Side-chain replacements in a nanobody against Hymenobacter immunity protein 7

The target is immunity protein 7 of a polymorphic toxin system from Hymenobacter.

Target sequence: MVEIHGWITLRYSDYHSEEAPQREFIARFKSYLEQTNIWPGFAHLCQLTVYNGMECFTITAQHNHPGQPFYPLEIFTWVAQESTGSYGLLHFHDDEDRALHNEFQVYVLKRGKLSKAADTFLSPYVEEVEREYDEENPPLD

Starting nanobody, numbered sequentially along the chain: QLQLVESGGGLVQAGGSMRLSCAASRNIVNYYVGWHRQAPGKQRELVAKIFRRVIGYADSVKGRFTISRDNTKNTVYLQMNSLKVEDTAVYYCAAGEELEEYDYWGQGTQVTVSS

In silico complex, binder last:
């Protein structure tokens, strides 16, 4: 099972920019999402909204296949290369990953860069989000 | 651990075309792959990059160069058209697990464009 949580504030420039470049960037992003074969099967898991005049992209999904989680990373990669002002976070948890099953994988988008970061809040996953196993009262379900 | 081997370089006349290949020793579907070049006395520069379906080009080669890959052969290509003398350089294939953080490099292949 792969768990996915991501959000982006979509801004063309990391500096004050004219409104037209911002509109053009958002149009390109919408076109990217619609024209790629990446999108079939994921369009209902994503939302592009305007929130207080700010364009925001979100994705929340769960997948049974490890290969599928890379669609969000492709989207974040595109945004990183096409804008310097966009920022956001992408979290993955894959409970079937032999090395990382007990960790969130975190990617930080900012200033035209996309990089890995350590998750200091919800990793190690089992210890942070589940009750400690009690041999005297094991879980029933 | 990941090994990259470039091929396809050589001598070509200005206006000509050439295709470079980068063969990887294992599956690279989840790697950021880039073609870089270094002319004598100049800094190495990224000319094209690919991550799955996301592709980018340097302005100096946009419209002339095309990056692509064949996952069944673990190979990334750089098709170079309308070559200019200024494209003369050693071309390197590089790969990494993060955007523009290339940890694995090939040995390079020379491209020489004559007028």
């Amino acid at each position: 099972m792969v768990e996915i949580h991501g959000w982006i504030t979509l801004r063309y420039s990391d500096y004050h920019s004219e409104e037209a470049p911002q509109r053009e960037f958002i149009a390109r992003f919408k076109s990217y999402l619609e024209q790629t074969n990446i999108w079939p099967g994921f369009a209902h898991l994503c939302q592009l909204t305007v929130y207080n005049g700010m364009e925001c992209f979100t994705i929340t999904a769960q997948h049974n296949h490890p290969g599928q989680p890379f669609y969000p990373l492709e989207i974040f990669t595109w945004v990183a290369q096409e804008s310097t002002g966009s920022y956001g976070l992408l979290h993955f948890h894959d409970d079937e990953d032999r090395a990382l099953h007990n960790e969130f994988q975190v990617y930080v988008l900012k200033r035209g860069k996309l990089s890995k970061a350590a998750d200091t809040f919800l990793s190690p996953y089992v210890e942070e989000v589940e009750r400690e196993y009690d041999e005297e009262n094991p879980p029933l379900d | 651990q990941l090994q990259l081997v470039e091929s396809g370089g050589g001598l070509v006349q200005a206006g000509g075309s050439m295709r470079l290949s980068c063969a990887a020793s294992r599956n690279i579907v989840n790697y950021y792959v880039g073609w870089h070049r270094q002319a004598p006395g100049k800094q190495r520069e990224l000319v094209a990059k690919i991550f799955r379906r996301v592709i980018g080009y340097a302005d100096s080669v946009k419209g002339r160069f095309t990056i692509s890959r064949d996952n069944t052969k673990n190979t990334v290509y750089l098709q170079m058209n309308s070559l200019k003398v200024e494209d003369t350089a050693v071309y390197y294939c590089a790969a990494g697990e993060e955007l523009e953080e290339y940890d694995y490099w090939g040995q390079g292949t020379q491209v020489t464009v004559s007028s």

All structures and binding effects described here are computed predictions, not measurements.

The first variant puts lysine in place of the binder's Phe51, a CDR2 residue whose ring rests against target Leu73, Glu74 and Thr77. The predicted call is far worse than the starting design, which remains the reference. No reliable binding arrangement emerges. Lysine might pair with Glu74, but a flexible, charged chain is probably a poor substitute for a flat, nonpolar ring on this helix.

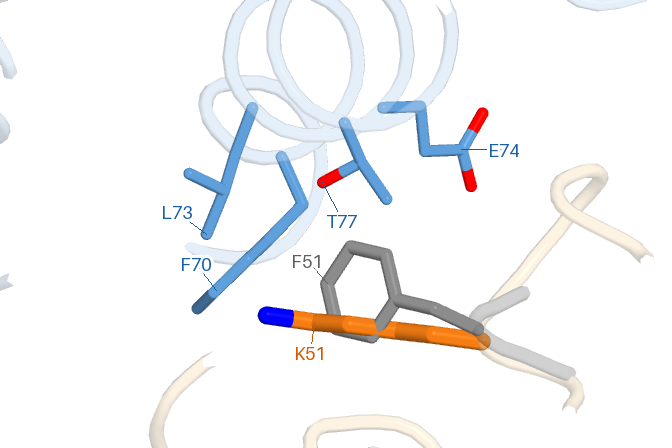
Lysine (orange) in place of Phe51 (gray), overlaid on the reference pose, with target Phe70, Leu73, Glu74 and Thr77 (blue). In every panel, a dashed line is a polar contact in that particular model; some don't hold up in repeat predictions, and the text doesn't count them.

The second variant has aspartate in place of Asn30 in CDR1, tyrosine in place of Arg52 in CDR2 and asparagine in place of Glu100 in CDR3. Asn30 touches target Phe70, Arg52 lies against target Phe70 and Glu74, and Glu100 forms a salt bridge with target Lys113. Predicted affinity increases, and this variant becomes the reference, carrying all three replacements forward. Tyr52 meets target Tyr71 and Glu74, while Asp30 and Asn100 make no lasting contact. Packing between the two tyrosines may explain the gain, although no replacement is tested separately.

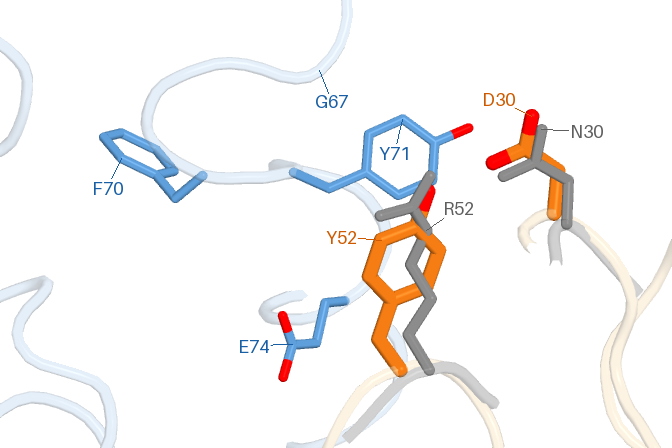
Tyrosine in place of Arg52 and aspartate in place of Asn30, with target Phe70, Tyr71 and Glu74.

Next come isoleucine in place of Asp30, lysine in place of Arg53 and tryptophan in place of Leu99. Asp30 has no regular partner, and Leu99, in CDR3, touches target Leu114. Arg53, in CDR2, lies against target Thr36 and Glu74, hydrogen-bonds to the Thr36 backbone, and holds Glu74 through both a salt bridge and a backbone hydrogen bond. In silico, the combination should lower affinity sharply. The binder has no dependable placement, so the shorter reach of lysine and the bulk of tryptophan are only possible causes.

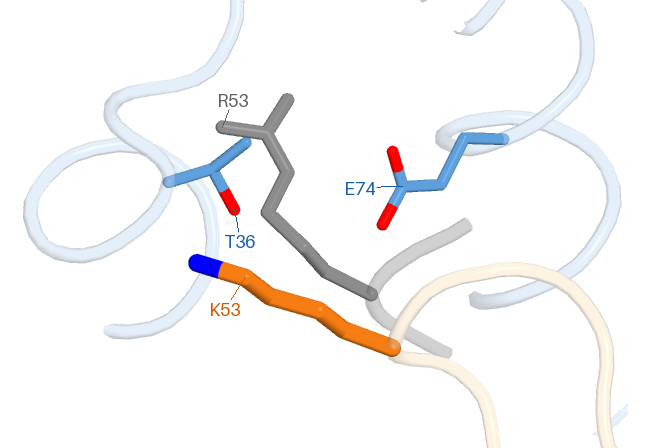
Lysine in place of Arg53, with target Thr36 and Glu74.

Serine in place of Phe51 puts a small hydroxyl-bearing side chain where the ring meets target Leu73, Glu74 and Thr77. Modeling suggests much looser binding than in the reference, with no well-defined complex. Serine and lysine fare alike here, which points to loss of the ring, more than added charge, as the difficulty.

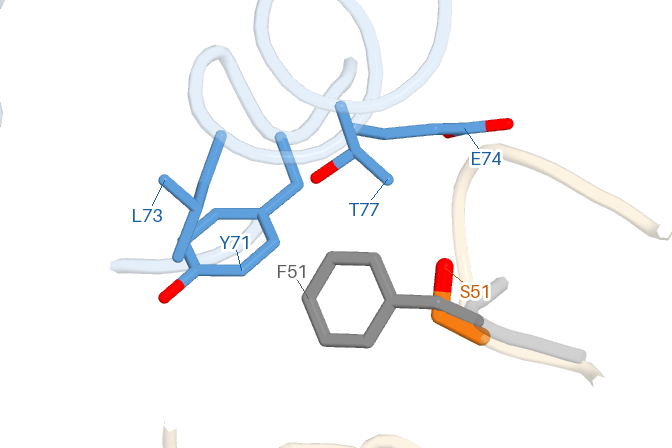
Serine in place of Phe51, overlaid on the reference pose, with target Leu73, Glu74 and Thr77.

The fifth variant has arginine in place of Tyr52, histidine in place of Arg53 and isoleucine in place of Val54. All three original residues touch target Glu74. Tyr52 also reaches the target's Tyr71, Arg53 its Thr36, and Val54 its Thr77 and Trp78. Relative to the reference, the set is predicted to disfavor complex formation strongly, and its contacts cannot be assigned. Histidine, short and mostly uncharged, probably cannot maintain the salt bridge, and isoleucine may crowd the helix.

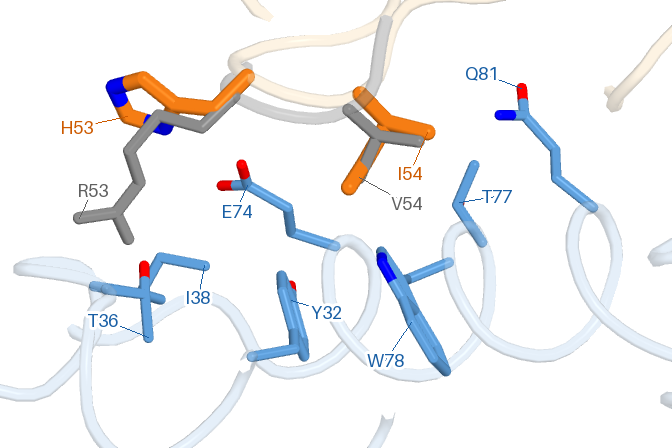
Isoleucine in place of Val54 and histidine in place of Arg53, with target Thr36, Glu74, Thr77 and Trp78.

The sixth combines asparagine in place of Phe51, lysine in place of Tyr52 and tyrosine in place of Leu99. In the reference, the two rings cover target Tyr71, Leu73, Glu74 and Thr77, and the leucine meets target Leu114. The binder ends up with far worse predicted binding and no settled position. Losing Phe51 could be enough to explain this, so little can be concluded about the other replacements.

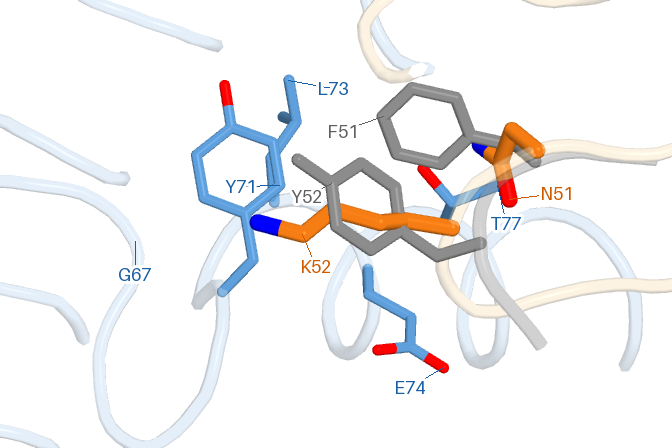
Asparagine in place of Phe51 and lysine in place of Tyr52, overlaid on the reference pose, with target Tyr71, Leu73, Glu74 and Thr77.

Arginine in place of Tyr52 and lysine in place of Arg53 are now joined by alanine in place of Ile55. Tyr52 and Arg53 share target Glu74 and reach target Tyr71 and Thr36 respectively, while Ile55 makes a backbone hydrogen bond to target Gln81. The computed call is worse. Ala55 keeps that bond, but Arg52 touches only Glu74, and Lys53 retains just the backbone bond to Glu74, losing the salt bridge and the Thr36 contacts. Positive charge alone apparently does not reproduce the hold of arginine's broad guanidinium group at position 53.

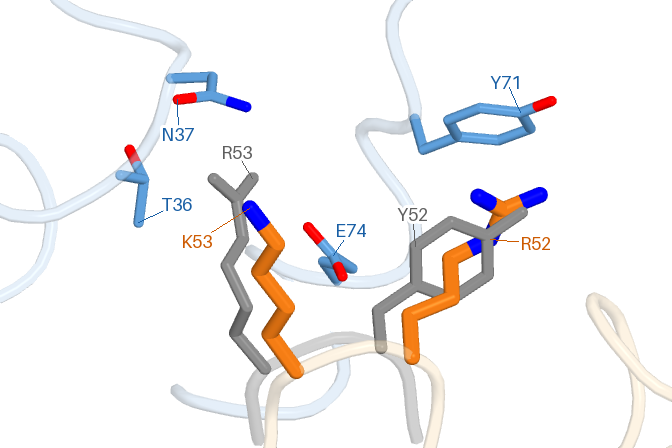
Lysine in place of Arg53 and arginine in place of Tyr52, with target Thr36, Tyr71 and Glu74.

The eighth variant carries proline in place of Phe51, lysine in place of Tyr52 and valine in place of Ile55. These positions supply the ring packing around target Glu74 and the backbone bond to target Gln81. Predicted affinity decreases greatly, and no credible complex is found. Both rings are gone, and proline, which restricts the backbone and lacks an amide hydrogen, may also distort CDR2.

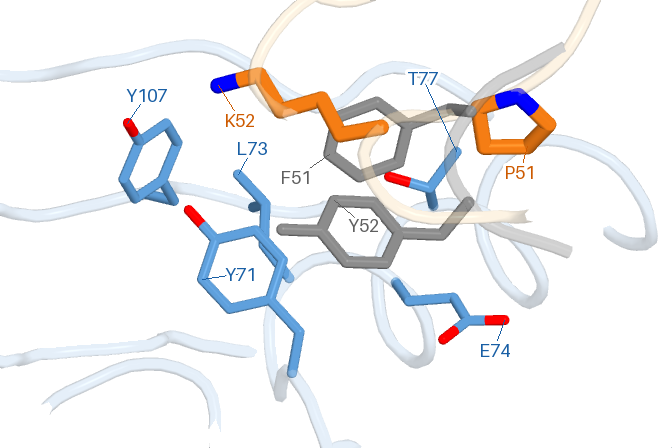
Proline in place of Phe51 and lysine in place of Tyr52, overlaid on the reference pose, with target Tyr71, Leu73, Glu74 and Thr77.

The ninth has asparagine in place of Phe51, leucine in place of Arg53 and leucine in place of Ile55. Together the original residues engage the target's Thr36 and its helix from Leu73 to Gln81. In silico, this should lower affinity substantially. The binding geometry is uncertain, but a likely reason is that a nonpolar packing residue becomes polar while a salt-bridging residue becomes nonpolar.

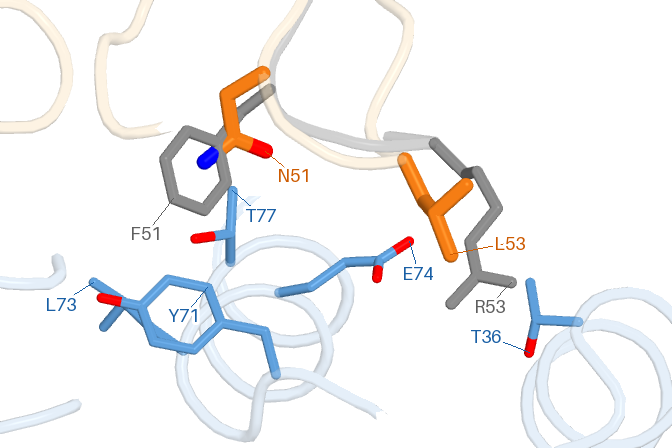
Leucine in place of Arg53 and asparagine in place of Phe51, overlaid on the reference pose, with target Thr36, Leu73, Glu74 and Thr77.

The same partners of the target's helix and Thr36 change again, with tyrosine in place of Phe51, asparagine in place of Arg53 and threonine in place of Ile55. The model suggests much looser binding and offers no trustworthy contacts. Tyrosine preserves the ring, but the accompanying replacements obscure whether its hydroxyl is tolerated.

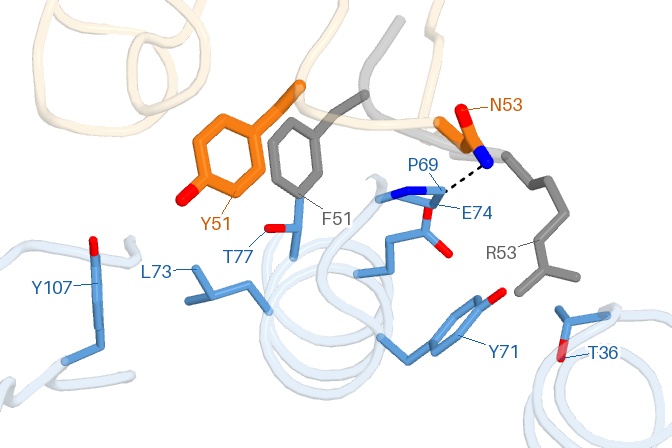
Asparagine in place of Arg53 and tyrosine in place of Phe51, with target Thr36, Leu73, Glu74 and Thr77.

Asparagine in place of Arg53, the partner of target Thr36 and Glu74, now appears alone. Relative to the reference, it is predicted to disfavor complex formation heavily, leaving no clear docking position. A short, neutral amide cannot form the salt bridge and probably cannot reach Thr36. This replacement could therefore account for the preceding result by itself.

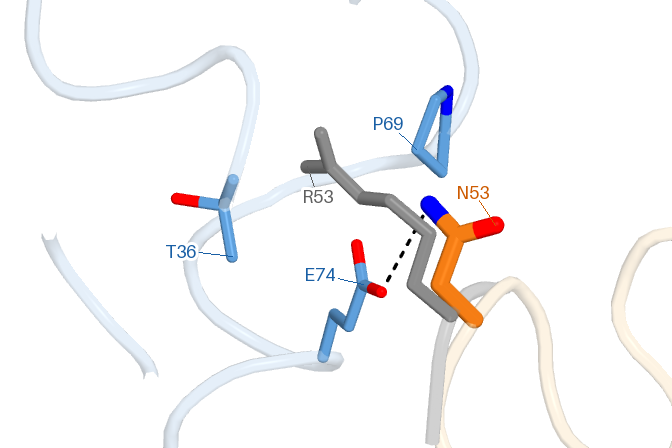
Asparagine in place of Arg53, with target Thr36, Pro69 and Glu74.

The twelfth variant has only tyrosine in place of Leu99, which touches Leu114 on a target strand. The binder ends up with better predicted binding, and Tyr99 is carried forward in the new reference. It keeps the Leu114 contact and adds Thr77 and Ala80 on the target helix, so the longer side chain appears to fill the space between helix and strand. The sixth variant also contained Tyr99, and its loss thus probably came from the CDR2 replacements.

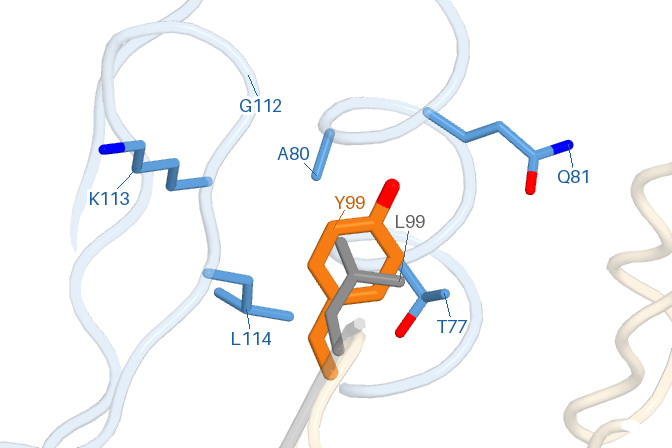
Tyrosine in place of Leu99, with target Thr77, Ala80 and Leu114.

Aspartate in place of Tyr52 comes next, with tyrosine in place of Gly56 and tryptophan in place of Tyr102. Tyr52 rests on target Tyr71 and Glu74, Gly56 in CDR2 grazes target Gln81, and Tyr102 in CDR3 has no persistent contact. The predicted call is far worse, with no convincing placement. Aspartate may be repelled by Glu74, and a ring may not fit where glycine sat, but these effects cannot be separated.

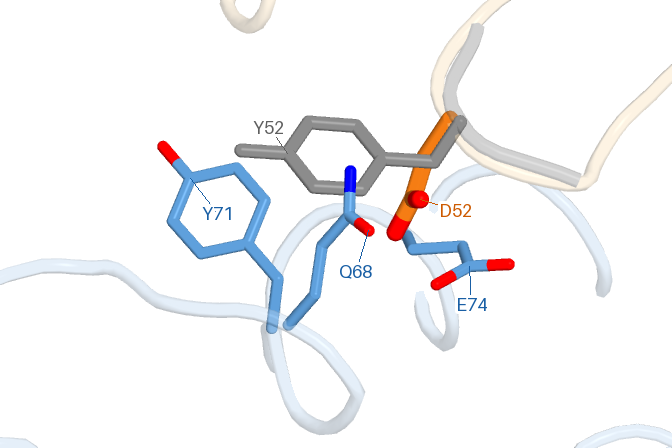
Aspartate in place of Tyr52, overlaid on the reference pose, with target Gln68, Tyr71 and Glu74.

Isoleucine in place of Arg53 puts a branched hydrocarbon at the position that bonds to target Thr36 and Glu74. Computed affinity decreases steeply, and the complex is poorly defined. Nonpolar packing apparently cannot stand in for arginine's polar interactions.

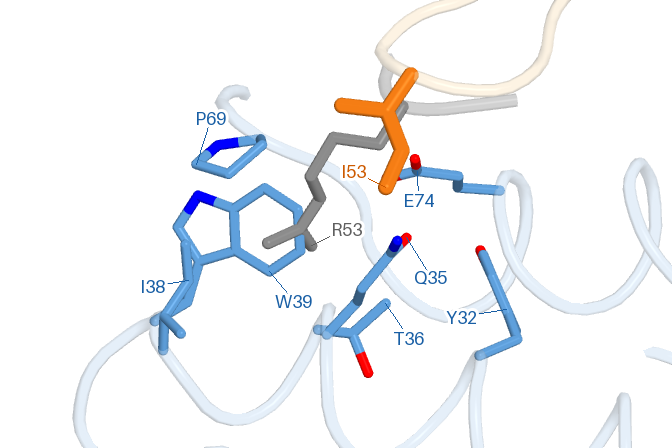
Isoleucine in place of Arg53, with target Thr36, Ile38 and Glu74.

The fifteenth variant has phenylalanine in place of the binder's Tyr32, proline in place of Phe51 and phenylalanine in place of Arg53. This CDR1 tyrosine touches and hydrogen-bonds to target Thr77, Phe51 now covers target Tyr71, Leu73, Glu74 and Thr77, and Arg53 links target Thr36 and Glu74. In silico, affinity should fall markedly. No reliable structure results, and since either CDR2 replacement could explain the loss, the value of the binder's Tyr32 hydroxyl remains unknown.

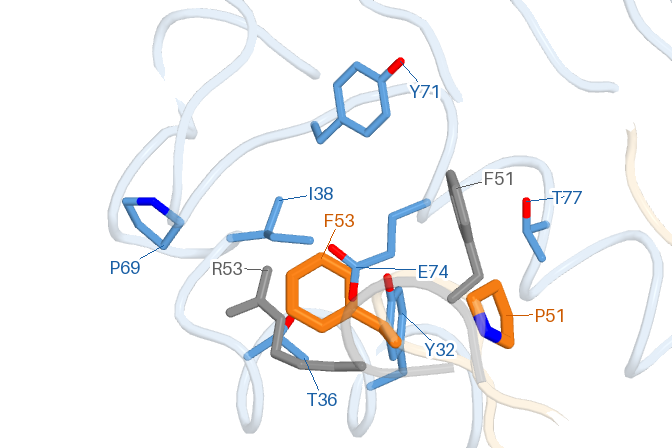
Phenylalanine in place of Arg53 and proline in place of Phe51, overlaid on the reference pose, with target Thr36, Tyr71, Glu74 and Thr77.

Tyrosine in place of Arg53 offers target Thr36 and Glu74 a different large hydrogen-bond donor. Modeling suggests far looser binding than in the reference, with the binder's position unresolved. Size and a hydroxyl seem insufficient without arginine's charge and flexible reach.

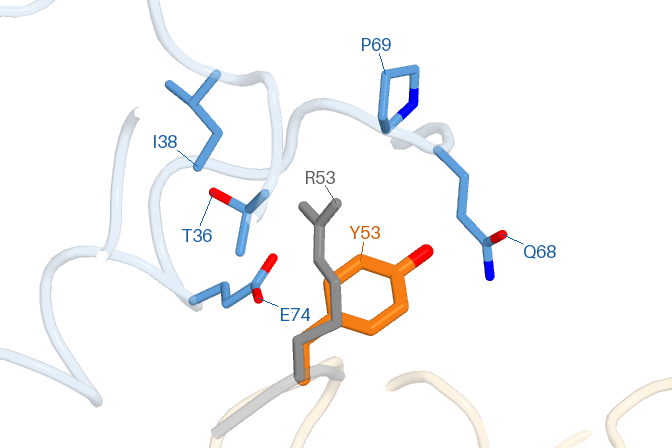
Tyrosine in place of Arg53, overlaid on the reference pose, with target Thr36, Pro69 and Glu74.

Valine in place of Ile55 shortens the residue whose backbone bonds to target Gln81. It is predicted to leave complex formation essentially unaffected, and the reference keeps isoleucine. The hydrogen bond persists, presumably because it does not depend on the missing carbon.

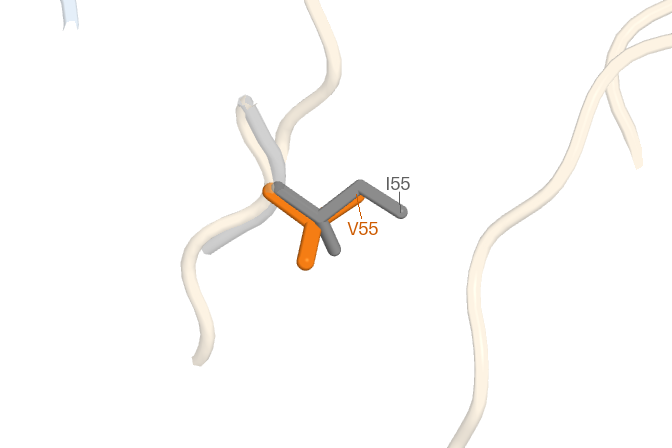
Valine in place of Ile55, with no target residue close enough to be drawn.

The eighteenth variant combines valine in place of Asp30, leucine in place of Lys49 in CDR2 and tyrosine in place of Ile55. Asp30 now brushes target Tyr71, and Lys49 lightly touches target Gln81, the partner of the Ile55 backbone. The binder ends up with much worse predicted binding. Val30 has no stable contact, Leu49 still skims Gln81, and Tyr55 keeps the backbone bond. Binder Val54 and Glu98 even gain contacts with target Tyr32 and Lys116 respectively, so the contacts do not explain the loss.

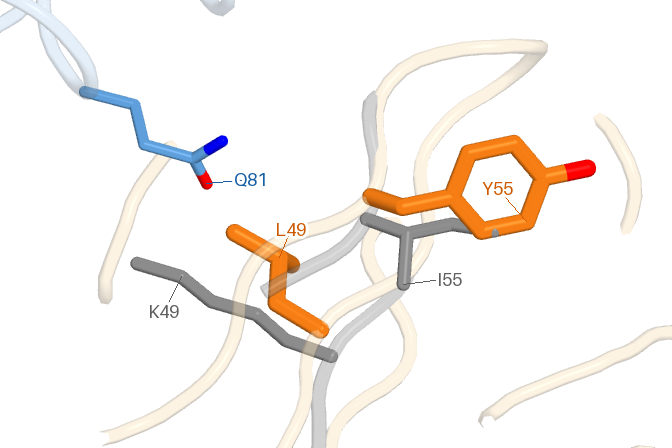
Tyrosine in place of Ile55 and leucine in place of Lys49, with target Gln81.

The best design overall is the twelfth variant, which differs from the start by Asp30, Tyr52, Tyr99 and Asn100. It is predicted to bind far better than the starting nanobody, with moderate confidence in the modeled interface.

Final sequence: QLQLVESGGGLVQAGGSMRLSCAASRNIVDYYVGWHRQAPGKQRELVAKIFYRVIGYADSVKGRFTISRDNTKNTVYLQMNSLKVEDTAVYYCAAGEEYNEYDYWGQGTQVTVSS

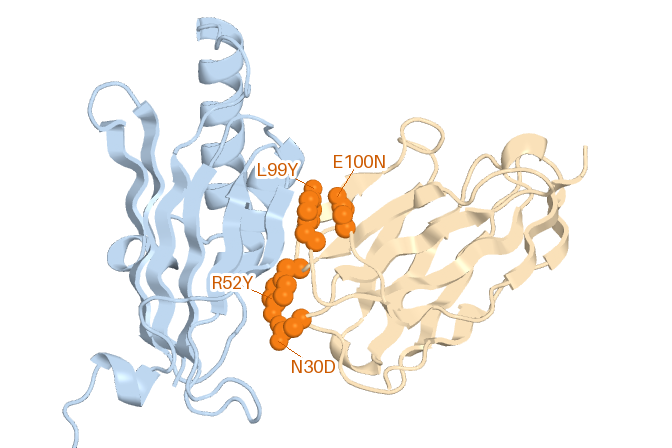
The final complex, with the target pale blue, the binder pale orange and the side chains that differ from the start as orange spheres.

The predictions favor a binder that lays CDR2 along the target helix from Leu73 to Gln81, with phenylalanine at position 51 for nonpolar packing and arginine at 53 to link target Glu74 with the Thr36 backbone. They also favor tyrosine over leucine at 99, spanning that helix and target Leu114. Tyrosine at 52, beside target Tyr71, is supported only by combined replacements. The binder's Tyr32 bonds to target Thr77 and its compact Val54 sits against the helix, though neither is varied alone. Position 55 contributes through its backbone and accepts isoleucine or valine.

The predictions argue against lysine or serine at 51 and against asparagine, isoleucine or tyrosine at 53, and every combination that alters either position also lowers expected affinity. Less certainly, they discourage a charged residue at 52 and bulky rings at 55 and 56.